# Minibinder variants against a Clostridium phosphoesterase

The target is a phosphoesterase from Clostridium: MILAVVSDTHKRRSQIRKVLKKIKNADVLIHLGDNAEDVDEMVLAFSNPIYSVRGNCDFSLRSPSERIETIGGKRILITHGHKYSVKYNLMNLKYRALEVGADIVLYGHTHIANIECNDGIWFINPGSASVSRGMFNSIAFIEINNGVITPSIVEIE

Starting binder: SADARQVARLMAEVRAIARDWLRKNRGRTMEDLFMGDEVTDDRDAAMEALHRVLRRRARFLARRYPLDDGAQERSYMAFLRRLRDLLGEVEAAA

All structures and binding effects described here are computed predictions, not measurements.

## Helix 4 and the binder's loops

Should I prioritize histidine in place of Tyr76 when choosing which binders to make? Yes, predicted binding rises greatly over the starting design. On binder helix 4, tyrosine lies against the target's Asp40 and Arg62 and hydrogen-bonds to both. Histidine still touches both and keeps the bond to Asp40, while binder Leu50 now meets target Leu44 and binder Gln72 meets target Arg62. A smaller ring may let the helices settle closer. This variant becomes the reference, the best design so far, on which further changes are made and judged.

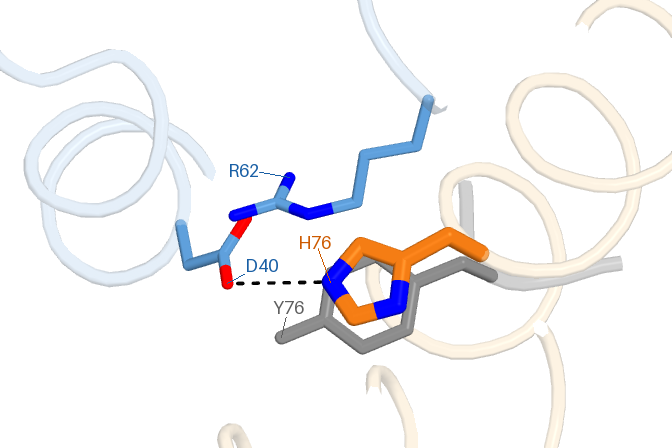
Histidine in place of Tyr76 beside target Asp40 and Arg62, with the old side chain gray, the new one orange and target residues blue. Each close-up shows one of several predicted models, with close polar atoms joined by dashes; the text goes by what most predictions agree on, which may be fewer bonds.

If we put glycine in place of Leu67, do we lose affinity? No, predicted affinity is about the same. This loop leucine has no lasting contact with the target, and glycine only grazes the target's Leu61, so little seems to be at stake. The reference keeps leucine.

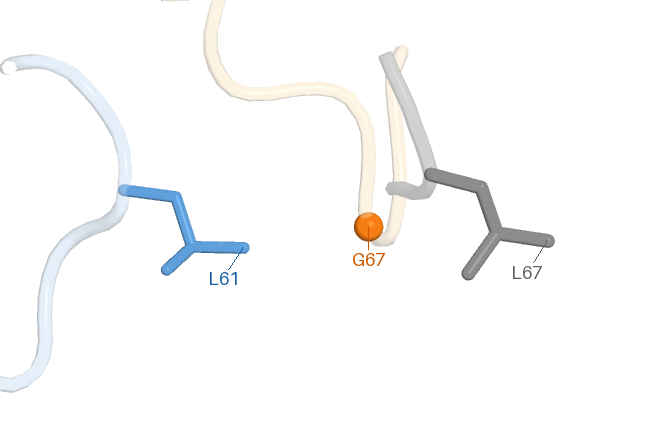
Glycine in place of Leu67, with target Leu61.

Is glutamate in place of Gly36 something I'd regret ordering? Probably, as modelled binding gets far worse. Both loop residues make a backbone hydrogen bond with the target's Arg17, so the contacts do not explain the loss. Another negative charge beside the binder's own Asp37 and Glu38 may unsettle the loop. Glycine stays.

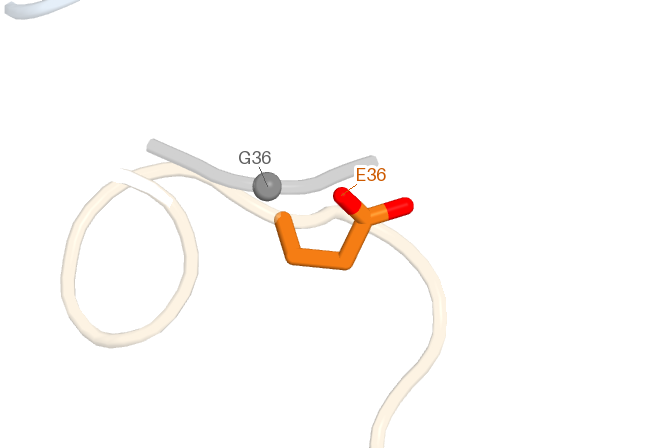
Glutamate in place of Gly36, with no target residue near enough to draw.

Would the variant with tyrosine in place of Asp37 bind more weakly than the reference, or more strongly? Much more weakly, by prediction. This loop aspartate forms a salt bridge with the target's Lys21. Tyrosine rests against that lysine but offers no opposite charge, which suggests that packing cannot replace the pairing. Aspartate is retained.

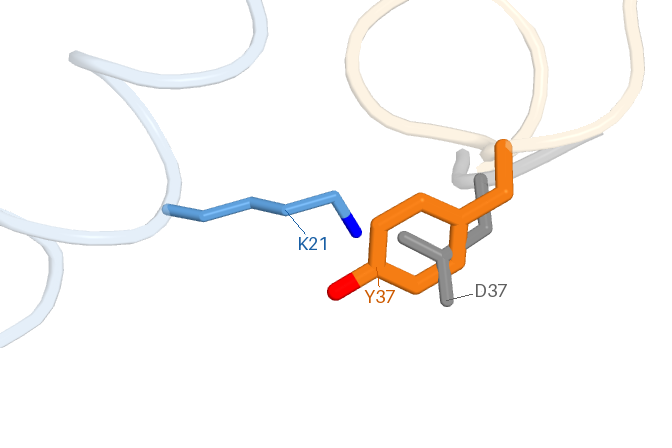
Tyrosine in place of Asp37, with target Lys21.

Will the target be bound less tightly with phenylalanine in place of Arg84? Yes, far less tightly in the model. From helix 4, arginine hydrogen-bonds to the backbone of target Val43 and Phe46 and lies against target Leu44 and Ser47. The phenylalanine variant cannot be placed reliably, so its contacts are unknown. Its ring cannot donate those hydrogen bonds, a plausible cause of the loss. Arginine stays.

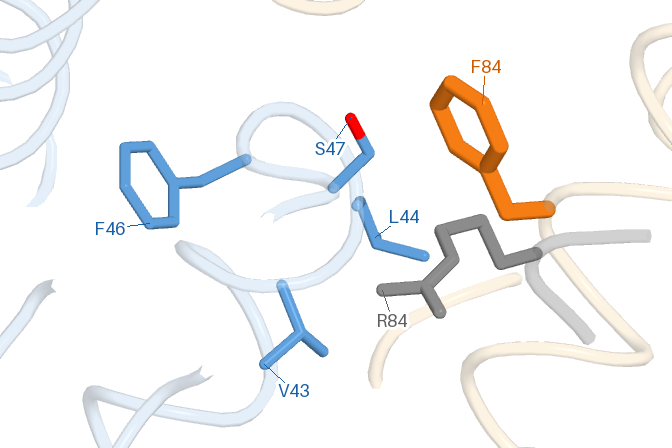
Phenylalanine in place of Arg84, with target Val43, Leu44, Phe46 and Ser47.

Does valine in place of Leu83 deserve priority among the binders to make? Yes, predicted binding rises. Either side chain on helix 4 makes a hydrophobic contact with the target's Leu44. The new contacts arise on binder helix 3, where His51 touches and hydrogen-bonds to target Glu37, and Arg55 forms a salt bridge with the same glutamate. The shorter valine may let the binder seat itself differently. This variant becomes the reference, carrying His76 and Val83.

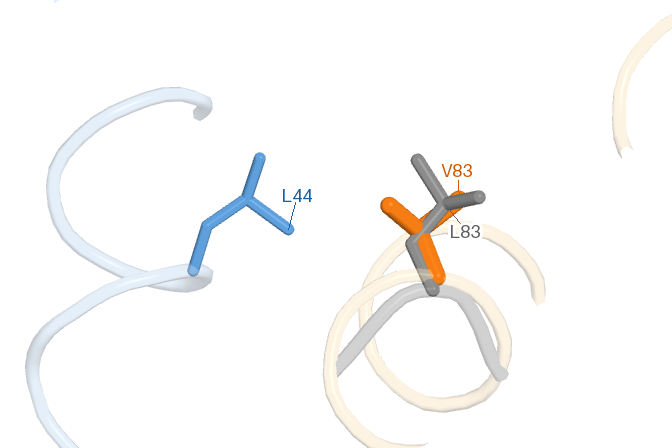
Valine in place of Leu83, with target Leu44.

## Helix 3 and the loop before it

If we put asparagine in place of Arg55, do we lose affinity? No, computed affinity is roughly kept. This helix 3 position trades its salt bridge with target Glu37 for a hydrogen bond to target Arg62. Binder His51 also lets go of that glutamate, and binder Gln72 of that arginine. The new bond may offset these losses, but the reference is unchanged.

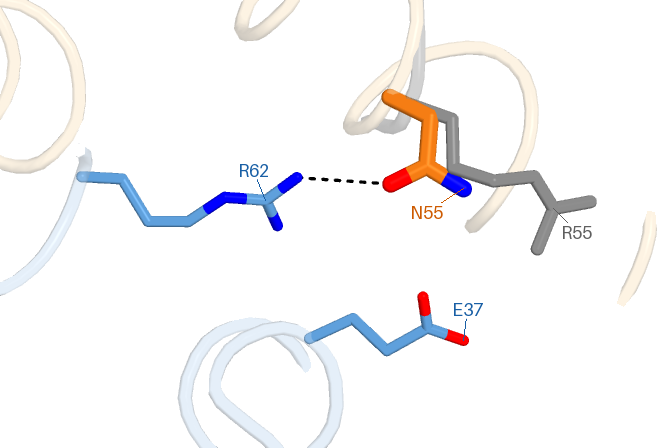
Asparagine in place of Arg55, with target Glu37 and Arg62.

Would I regret ordering leucine in place of Val39? Not really, since predicted binding hardly moves. Both side chains only brush the target's Arg17 from the loop, so the extra carbon appears to find nothing useful to cover. Valine stays.

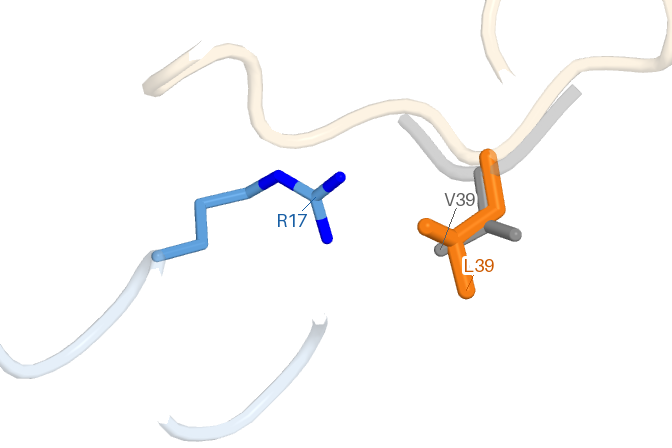
Leucine in place of Val39, with target Arg17.

Would glutamine in place of Gly36 make binding weaker or stronger? Probably neither, as the variant is predicted to roughly equal the reference. Glycine in the current reference only skims target Arg17 and Lys21. Glutamine makes a backbone hydrogen bond with that arginine, while binder Met35 loses contact with the lysine. Glutamine is about the size of glutamate, so the earlier loss here may reflect charge more than bulk, although the reference has changed in between. Glycine is kept.

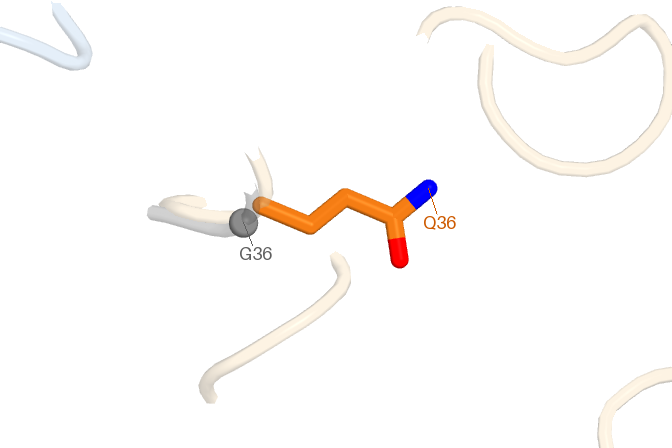
Glutamine in place of Gly36, with no target residue near enough to draw.

Will the target be held less tightly with lysine in place of His51? Yes, a looser hold is expected. On helix 3, histidine touches and hydrogen-bonds to both Glu37 and Glu41 of the target. Lysine forms a salt bridge with Glu37 but gives up Glu41 and brings a positive charge near target Arg13. Binder Leu80 also loses target Leu44, though binder Arg84 gains target Ser47. Linking both glutamates seems worth more than one salt bridge beside a like charge, and histidine stays.

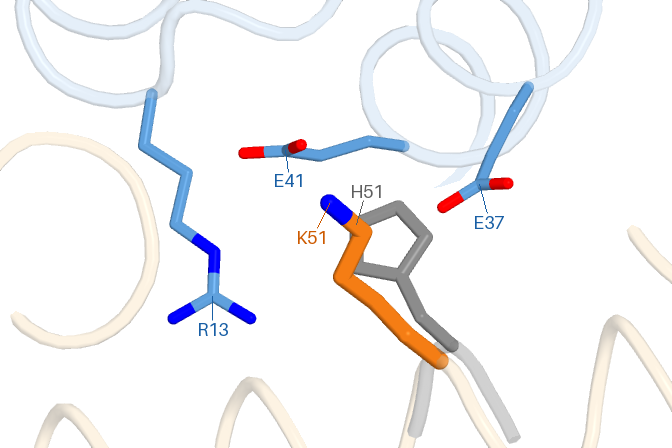
Lysine in place of His51, with target Arg13, Glu37 and Glu41.

Should I prioritize glutamate in place of Met47? No, predicted binding falls sharply. This helix 3 methionine lies against the target's Glu41. Glutamate gains a salt bridge with target Arg17 but sets its negative charge close to Glu41, and binder His51 and Arg55 both lose their hold on target Glu37. Repulsion probably outweighs both the new bridge and an added contact between binder Arg84 and target Ser47. Methionine is retained.

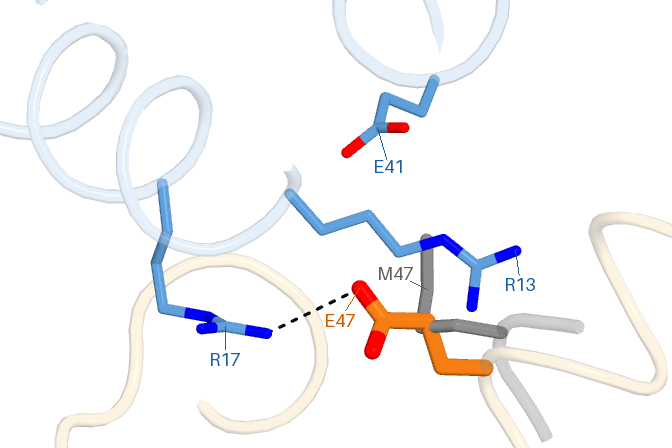
Glutamate in place of Met47, with target Arg13, Arg17 and Glu41.

## Around the target's Asp40 and Arg17

If we put tryptophan in place of His76, do we lose affinity? Yes, modelled affinity drops steeply. In the current reference, histidine hydrogen-bonds to both Asp40 and Arg62 of the target. Tryptophan touches both but bonds only to Asp40, while binder His51 loses its contacts with target Glu37 and its packing against target Glu41. As with tyrosine, a large ring here may keep the binder from seating closely. The reference keeps histidine.

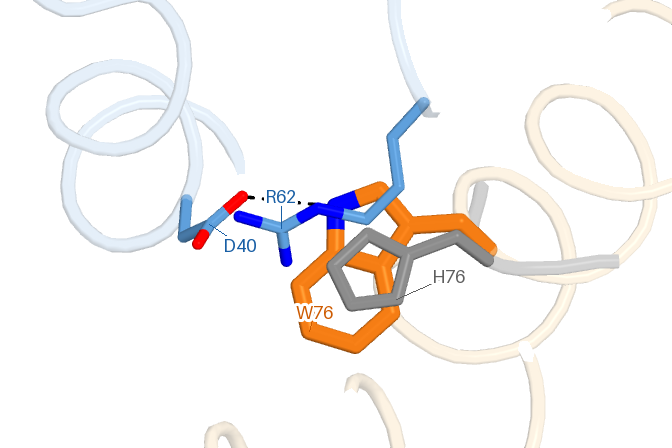
Tryptophan in place of His76, with target Asp40 and Arg62.

Is lysine in place of Arg43 an order I'd regret? Not really, for predicted binding is essentially unchanged. Either residue on helix 3 puts a positive charge near the target's Arg17, so any repulsion presumably persists. Lysine does not lean against that arginine, and binder Leu80 loses contact with target Leu44, at no evident cost. The change is not carried forward.

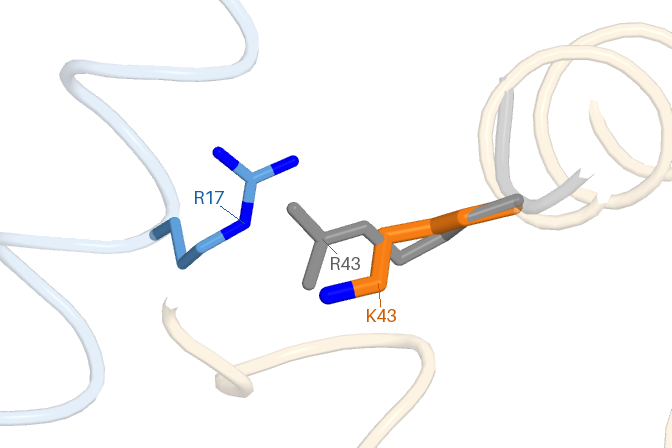
Lysine in place of Arg43, with target Arg17.

Would a variant with phenylalanine in place of Leu33, glycine in place of Leu67 and asparagine in place of His76 bind more weakly or more strongly? More strongly, according to the prediction. Position 33, on binder helix 2, has no consistent target contact before or after, and Gly67 only grazes target Leu61. Asparagine keeps the hydrogen bond to target Asp40 and the packing against target Arg62, but not histidine's other contacts with them. Binder Met35 loses a backbone hydrogen bond with target Lys21.

These contacts do not account for the gain. A compact residue at 76 fits the earlier pattern, and glycine at 67 made little difference alone, but no single change can be credited. All three enter the reference.

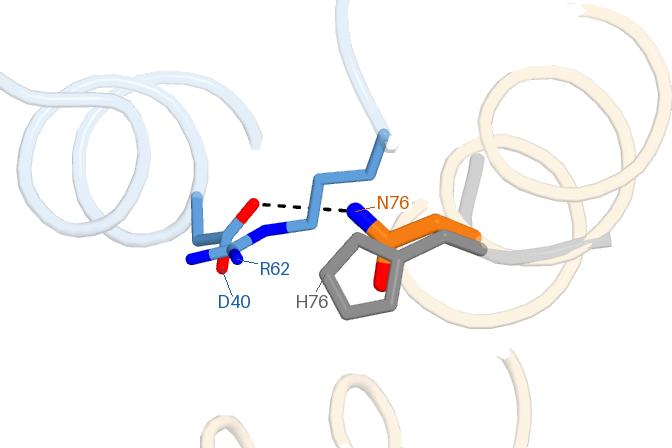
Asparagine in place of His76, with target Asp40 and Arg62.

Will the target be bound less tightly with tryptophan in place of Leu54? Yes, the computed binding is far weaker. Both residues on helix 3 sit against target Asp40 and Leu44, but contacts shift on helix 2. There binder Glu31 loses its salt bridge with target Lys24, and binder Phe34 and Met35 part from target Glu41 and Ala45, respectively. New hydrogen bonds, from binder Met35 to target Lys21 and binder His51 to target Arg13, apparently do not compensate. The bulky ring may act as a wedge. Leucine stays.

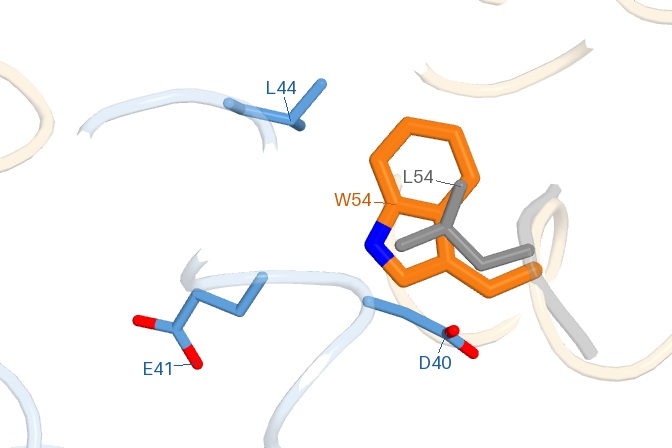
Tryptophan in place of Leu54, with target Asp40, Glu41 and Leu44.

Should tyrosine in place of Val39 be a priority? There is no particular reason, as predicted binding is about level. Valine brushes the target's Arg17, and tyrosine finds no stable partner on the target, again suggesting that this loop position contributes little. Valine is kept.

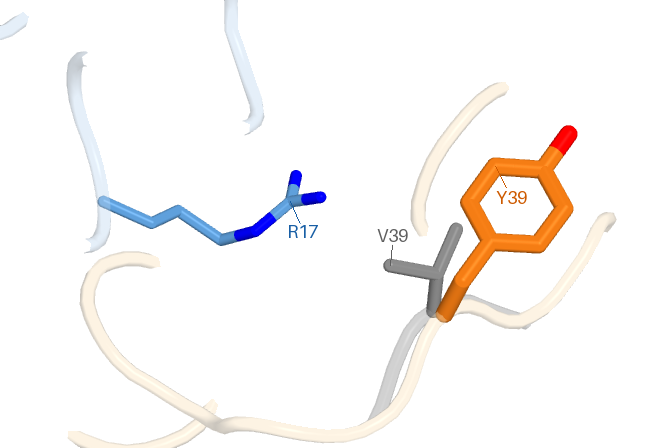
Tyrosine in place of Val39, with target Arg17.

## The whole interface

The best design overall carries Phe33, Gly67, Asn76 and Val83. It is predicted to bind far better than the start, and its interface is modelled with confidence.

Final binder: SADARQVARLMAEVRAIARDWLRKNRGRTMEDFFMGDEVTDDRDAAMEALHRVLRRRARFLARRYPGDDGAQERSNMAFLRRVRDLLGEVEAAA

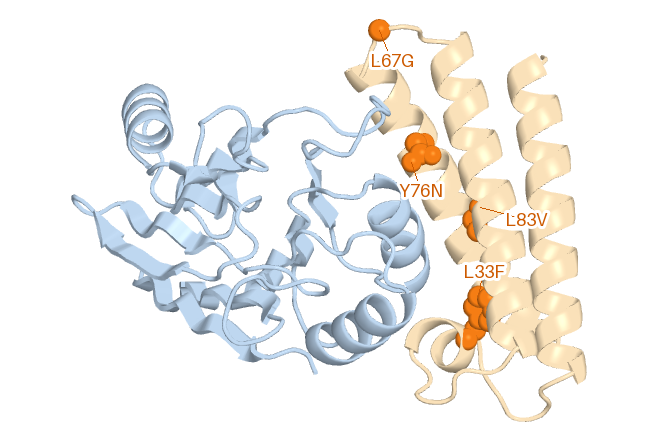
The final complex, with the target pale blue, the binder pale orange and side chains that differ from the start as orange spheres.

The predictions favor a binder that covers the target's Val43, Leu44 and Ala45 with hydrophobic side chains, here Phe34, Met35, Leu50, Leu54, Met77, Leu80 and Val83. Valine is preferred to leucine at 83. Around this patch, they favor arginine at binder position 84 to bond with the target's backbone, aspartate at 37 to pair with target Lys21, and histidine at 51 to link target Glu37 and Glu41. Binder position 47 is better served by uncharged methionine than by glutamate, and 76 by a compact polar residue that bonds to target Asp40.

Binder positions 39, 43, 55 and 67 tolerate the changes tried. The predictions argue against large aromatic rings at 54 and 76, negative charge at 36 and 47, lysine at 51, and trading the charged side chains at 37 and 84 for aromatic ones.